Fitting a two-helix minibinder to a Microviridae nonstructural protein

A surface that mixes exposed charges with hydrophobic side chains asks a binder to cover the nonpolar parts while leaving every polar group a partner or access to water. The target here, a nonstructural protein from unclassified Microviridae (possibly one domain of it), has such a site, with arginine and aspartate lying near valine, leucine and phenylalanine. All structures and outcomes below are computed predictions, and real binding may differ.

Target sequence: MKLSIFVVKDRATDVFGQPMFLVSSGQAVRSFTDEINRQAEDNQLYRHPDDFDLYELGEFENEEGSFTTFAPRLVTRGKDVSLTFIGKN

Starting binder sequence: SKRAEDESDIAFFQDKIAEAEQQIAGAQREIARGPSEGRRAELEQMIRVLQNFLAQMIRVVQVTRAEMAAQ

In the 71-residue starting binder, helix 1 lay against the target from Val23 to Asp34, while helix 2 mainly met the target stretch from Thr76 to Ile86. Each step made one or more replacements in the template, the best design up to that point, and was compared with it. Target residues are identified as such, and all others belong to the binder.

The first step, Phe12→Tyr, increased predicted affinity. On helix 1, the phenylalanine had rested against target Arg30 and Asp34. Tyrosine kept both contacts and added a hydrogen bond to that aspartate, although Lys2 lost touch with target Val23. The gain probably came from offering the carboxylate a hydroxyl without giving up the ring's packing. Tyr12 entered the template.

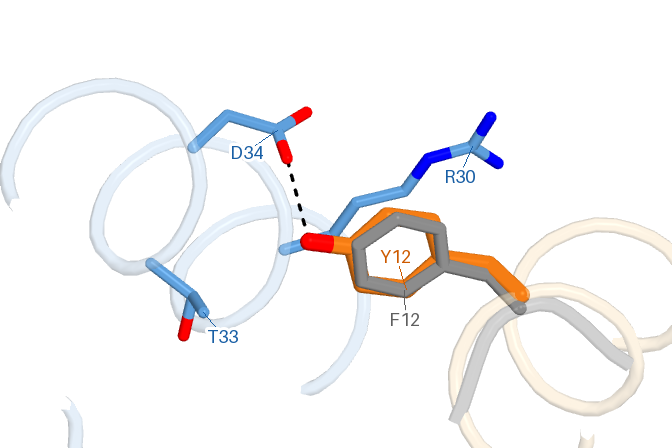
Phe12→Tyr, with the old side chain in gray, the new one in orange, and target Arg30, Thr33 and Asp34 in blue. The close-ups each come from a single predicted structure, whose polar contacts are dashed; the text goes by what most predictions agree on, which may be fewer bonds.

Ser8→Glu + Tyr12→Trp + Arg39→Lys was predicted to be neutral. Ser8 had hydrogen-bonded to target Arg30, which glutamate only grazed despite its opposite charge. Tryptophan lay against target Arg30 and Thr33 and gave up the bond to target Asp34, while position 39 on helix 2 stayed out of the interface. Gains and losses may have cancelled, and none of the three was kept.

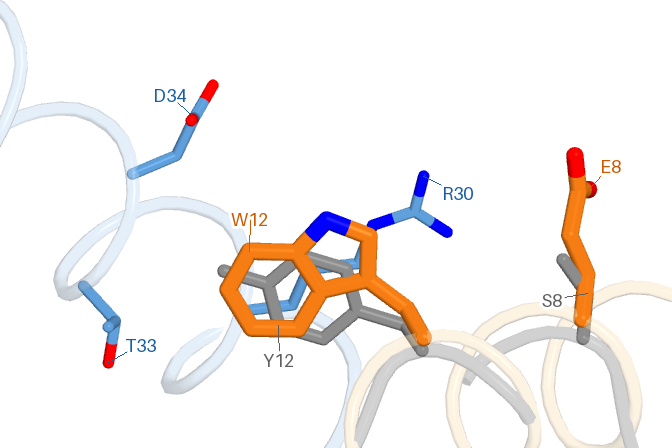
Tyr12→Trp and Ser8→Glu beside target Arg30, Thr33 and Asp34.

With Asp6→Gly, predicted affinity stayed about the same. This helix 1 aspartate only brushed target Ser24 in the template, and glycine made no lasting contact, so there was apparently little to lose. Elsewhere, Glu67 gained a hydrogen bond to the backbone of target Ser25. The template kept Asp6.

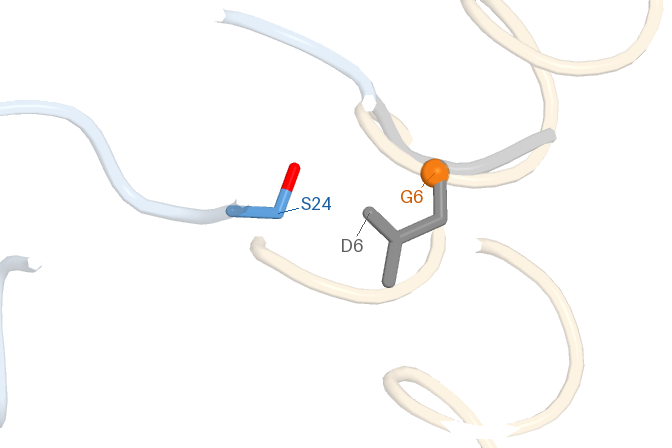
Asp6→Gly near target Ser24.

Phe53→Val was expected to reduce affinity. From helix 2, the phenylalanine had spanned target Thr33, Val81 and Leu83, linking the two halves of the site. Valine reached only target Asp80 and Leu83. Other contacts shifted too, and Asp9 lost its hydrogen bond to the backbone of target Gln27. A small branched side chain probably could not fill the space left by the ring, and Phe53 stayed.

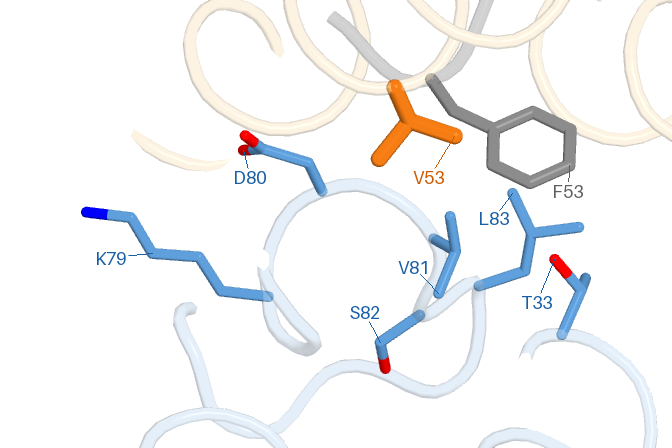
Phe53→Val among target Thr33, Asp80, Val81 and Leu83.

Leu50→Tyr left the modelled interface about as good as before. Leucine, on helix 2, had touched target Ile86, whereas tyrosine leaned on target Leu83 and Phe85. This looked like an even exchange of hydrophobic contacts along one loop, and it was not adopted.

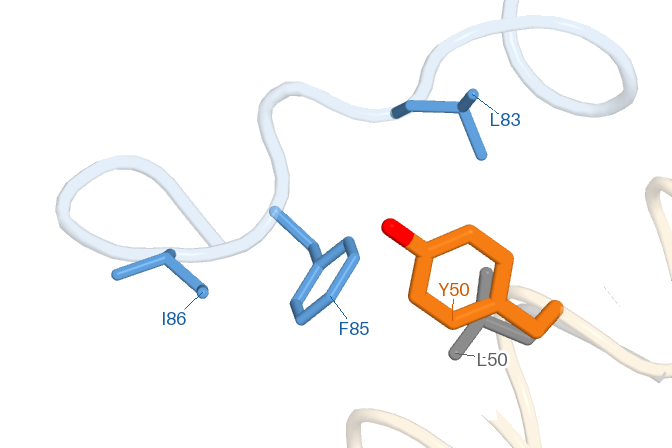
Leu50→Tyr with target Leu83, Phe85 and Ile86.

After Gln56→Glu, the modelled interface improved. The helix 2 glutamine had lain against target Asp80. Glutamate kept that contact and formed a hydrogen bond to target Thr76, a link present in the starting design but absent from the template. Asp9 also gained contact with target Gly26. A carboxylate is a good hydrogen-bond acceptor, which may have outweighed the cost of placing it near the negative target Asp80. Glu56 was carried forward.

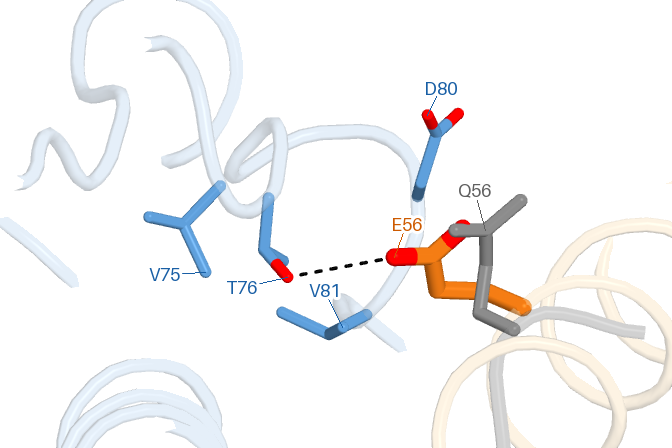
Gln56→Glu beside target Val75, Thr76, Asp80 and Val81.

Asp9→Arg was predicted to be strongly deleterious. The helix 1 aspartate had formed a salt bridge with target Arg30, hydrogen-bonded to the backbone of target Gln27 and touched target Gly26. The variant could not be placed reliably on the target, so its contacts are unknown. A long, positive side chain would plausibly repel the target arginine and fail to replace the backbone bond. Asp9 was retained.

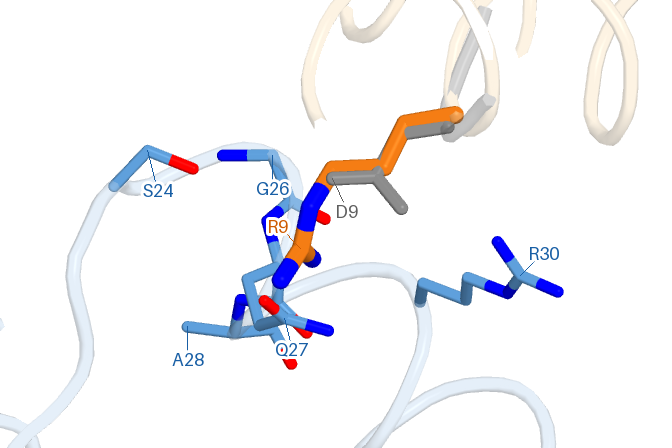
Asp9→Arg superimposed on the template's pose, with target Ser24, Gly26, Gln27 and Arg30.

Arg59→Val decreased predicted affinity. Arginine had reached from helix 2 to a target strand, hydrogen-bonding to the backbone of target Val75 and to target Thr76. Valine, short and without a polar tip, made no stable contact. The loss of those bonds was the likely cause, and Arg59 remained.

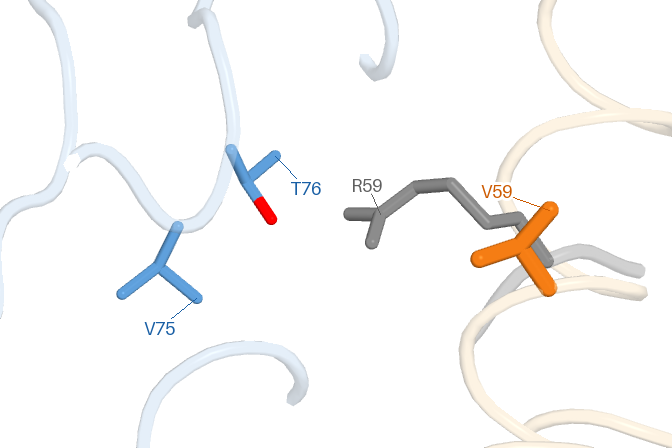
Arg59→Val opposite target Val75 and Thr76.

Gly38→Ala was expected to have little effect on affinity. Neither residue engaged the target from this part of helix 2. Alanine generally favors a helix more than glycine does, but no advantage showed here, and the template was unchanged.

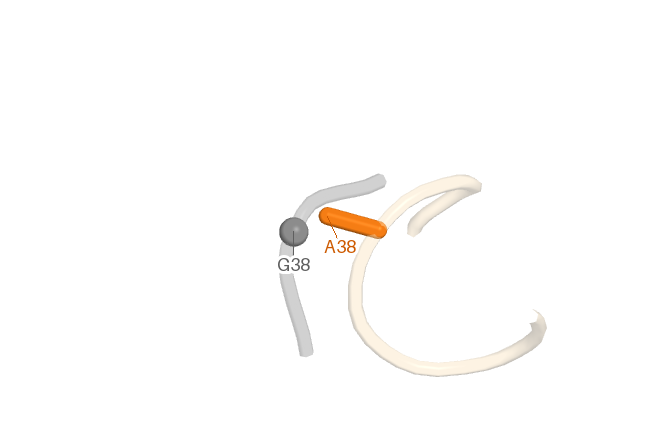
Gly38→Ala, with no target residue near enough to be drawn.

With Phe53→Thr + Thr64→Trp + Glu67→Tyr, the modelled interface deteriorated sharply. Along helix 2, Phe53 had covered target Thr33, Val81 and Leu83, Thr64 had skimmed target Gly26, and Glu67 had hydrogen-bonded to target Ser25. No dependable bound arrangement emerged for the variant. Losing the Phe53 ring probably contributed, given the valine result, but the two bulky newcomers may also have done harm. All three were discarded.

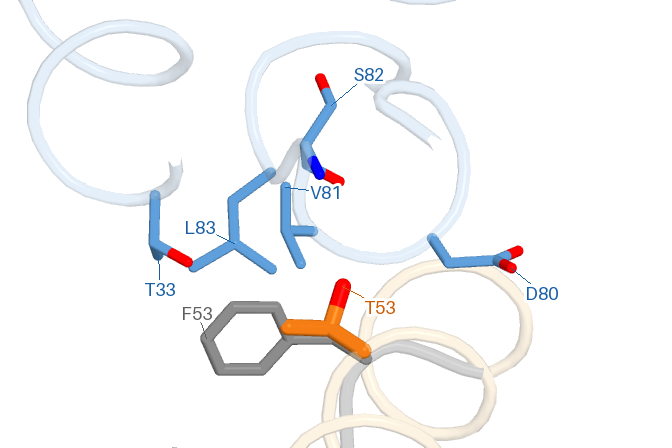
Phe53→Thr overlaid on the template's pose, with target Thr33, Val81 and Leu83.

Glu56→Tyr caused a large decrease in predicted affinity. Tyrosine kept the hydrogen bond to target Thr76, added one to the backbone of target Val75, and lay against target Thr76 and Val81 in place of target Asp80. Meanwhile, Arg59 lost its own bond to that backbone. The ring may have displaced its neighbor, although the contacts do not account for so large a decline. Glu56 stayed.

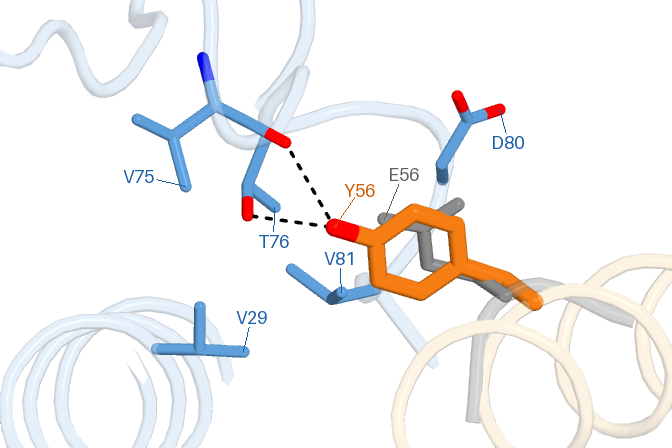
Glu56→Tyr among target Val75, Thr76, Asp80 and Val81.

Leu50→Tyr, now tried on the template containing Glu56, was again predicted to be neutral. Here leucine made only glancing contact with target Leu83. Tyrosine settled against it more fully, and Glu56 gained packing against target Thr76. The extra bulk seemed tolerated but unrewarded, so Leu50 remained.

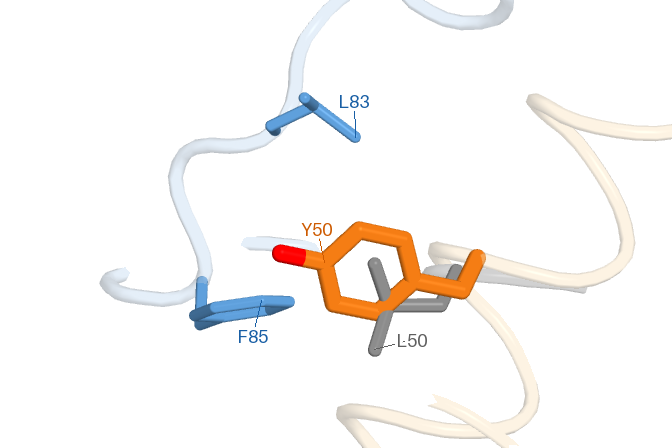
Leu50→Tyr beside target Leu83 and Phe85.

Asn52→Lys made no clear difference to predicted affinity. The helix 2 asparagine had hydrogen-bonded to target Asp80, whereas lysine hovered at the edge of target Lys79 and Asp80 without forming a salt bridge. Glu56 gained contact with target Thr76 and Val81, and Val49 parted from target Phe85. The target lysine may have offset the attraction of the adjacent aspartate. Asn52 was kept.

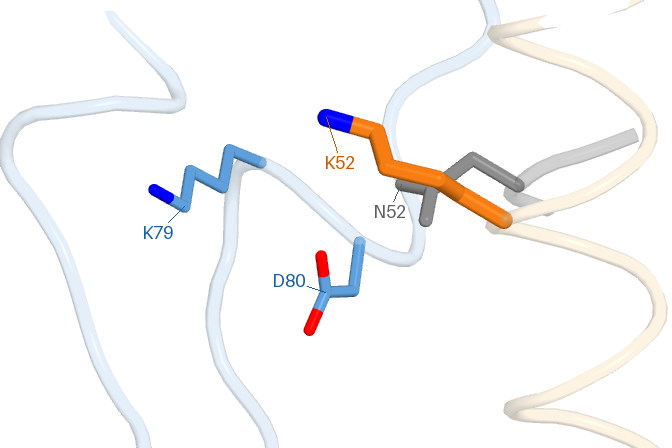
Asn52→Lys near target Lys79 and Asp80.

Phe13→Ile was predicted to be neutral. On helix 1, the ring had covered target Gly26, Val29 and Arg30, of which isoleucine touched only the glycine. Ser8 and Asp9 lost hydrogen bonds, but Thr64 and Glu67 gained bonds to the backbone of target Gly26 and Ser25, respectively. Helix 2 may thus have made up for what helix 1 gave away. The template kept Phe13.

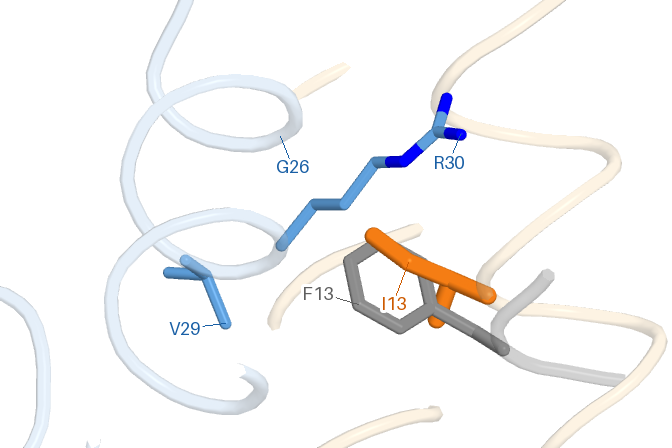
Phe13→Ile against target Gly26, Val29 and Arg30.

Val60→Gln was expected to enhance affinity. Both side chains rested on target Val29 from helix 2, so the local contacts did not explain the gain. On helix 1, Asp9 took over from Asp6 in hydrogen-bonding to target Ser24, and it also gained packing against target Arg30. The longer side chain may have subtly reseated the binder. Gln60 joined the template.

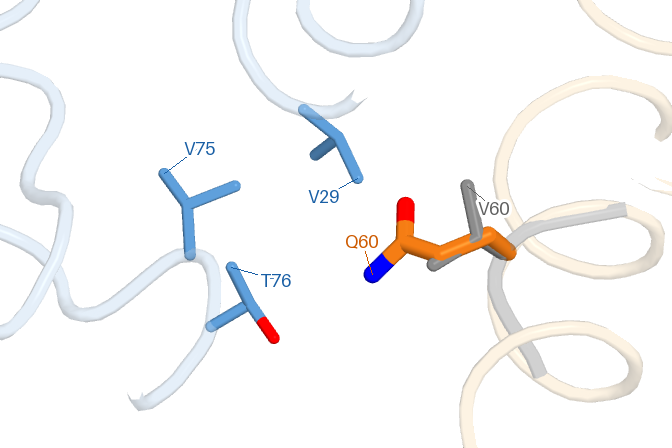
Val60→Gln with target Val29, Val75 and Thr76.

Glu56→Arg left predicted affinity essentially unchanged. Arginine kept the hydrogen bond to target Thr76, added one to the backbone of target Val75 and removed the like-charge pairing with target Asp80. Gln60 gained contacts with target Ser25 and Gly26, but Asp9 lost its newly acquired ones and Glu5 left target Val23. Since opposite charges fared alike, a flexible polar side chain able to bond to target Thr76 may matter more than the sign of its charge. Glu56 was retained.

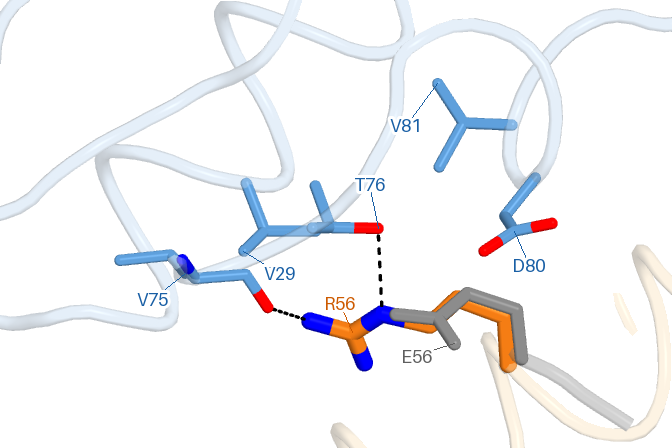
Glu56→Arg beside target Val75, Thr76 and Asp80.

On making Phe13→Leu, the modelled interface deteriorated. Of the target residues beneath the ring, Gly26, Val29 and Arg30, leucine reached only the valine, and faintly. Glu5 and Asp9 lost packing contacts, and new ones from Met57 to target Val81 and from Gln60 to the backbone of target Val75 apparently did not compensate. Isoleucine had been tolerated on an earlier template, so shape or context probably mattered as well as size. Leucine was rejected.

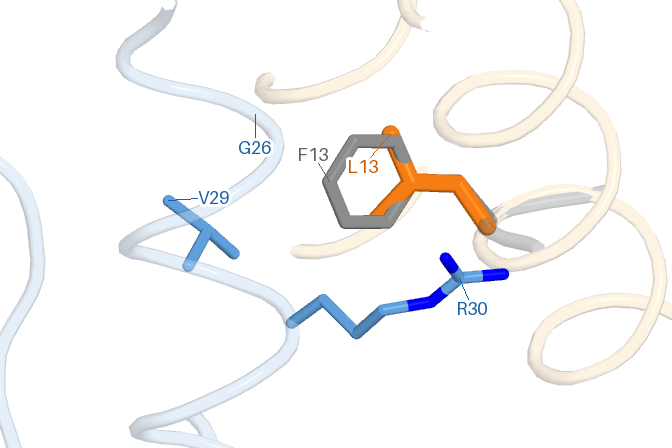
Phe13→Leu against target Gly26, Val29 and Arg30.

Phe13→Trp was predicted to be deleterious. Tryptophan covered target Gly26, Val29 and Arg30, just as phenylalanine had. Elsewhere, Asp9 lost packing against target Gln27 and Gln45 met target Ile86. These changes offer no clear explanation, though the larger ring may have fitted less comfortably against the target helix. Phe13 stayed.

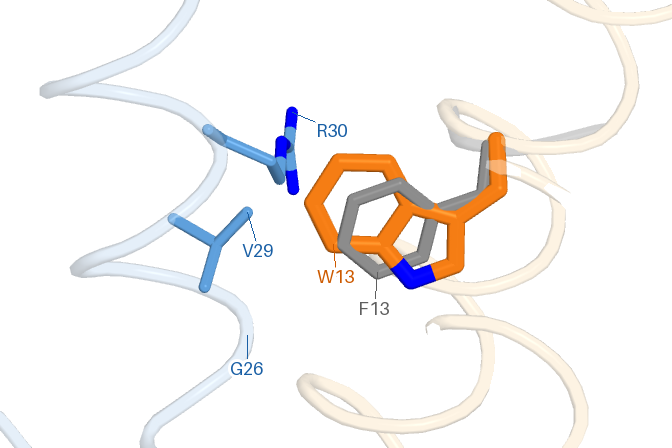
Phe13→Trp against target Gly26, Val29 and Arg30.

Glu5→Gln + Tyr12→Trp + Leu54→Arg was predicted to be beneficial. On helix 1, Gln5 still touched target Val23 and now lay against target Gln27, to which glutamate had hydrogen-bonded. Trp12 stayed on target Arg30 and traded its contact and bond with target Asp34 for packing against target Thr33. Position 54 on helix 2 had no lasting target contact before or after. Lys2 gained contact with target Ser24, and Gln60 bonded to the backbone of target Val75. No single replacement can take the credit, particularly as Trp12 had also appeared in a neutral combination. All three were carried forward.

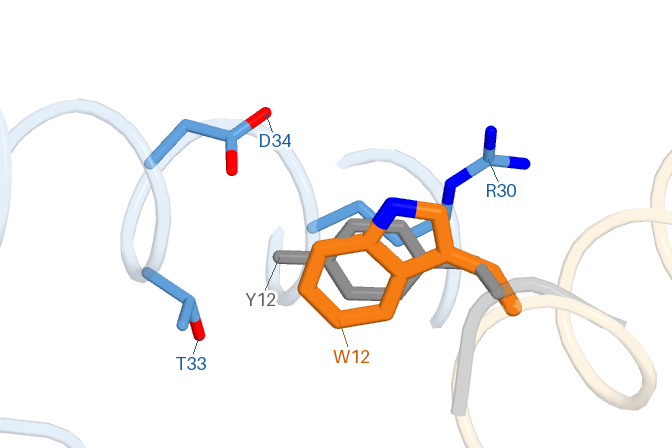
Tyr12→Trp beside target Arg30, Thr33 and Asp34.

That variant was the best of the series, with a confidently modelled interface and a predicted affinity far above that of the starting binder. It differed from the start by Glu5→Gln + Phe12→Trp + Leu54→Arg + Gln56→Glu + Val60→Gln.

Final binder sequence: SKRAQDESDIAWFQDKIAEAEQQIAGAQREIARGPSEGRRAELEQMIRVLQNFRAEMIRQVQVTRAEMAAQ

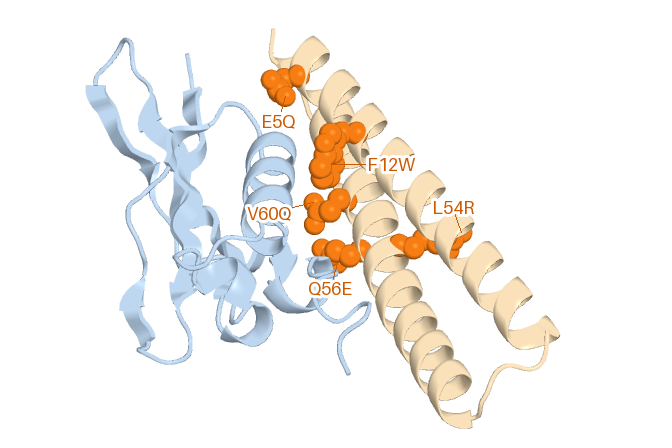
The whole final complex, with the target in pale blue, the binder in pale orange, and side chains that differ from the start as orange spheres.

On helix 1, the predictions favored a cluster around target Arg30. It comprised aspartate at position 9 for the salt bridge and a nearby backbone hydrogen bond, tyrosine or tryptophan at 12 (the latter tested only in combinations), and phenylalanine at 13 over target Gly26 and Val29. On helix 2, they favored phenylalanine at 53 between target Thr33, Val81 and Leu83. They also favored long polar side chains facing target Val75 and Thr76, namely glutamate or arginine at 56, arginine at 59 and glutamine at 60.

Positions 6, 38, 50 and 52 accepted the replacements tried without predicted gain. The choices to avoid, according to the predictions, were a positive charge at 9, leucine or tryptophan at 13, a small side chain at 53, a bulky ring at 56 and a short nonpolar residue at 59.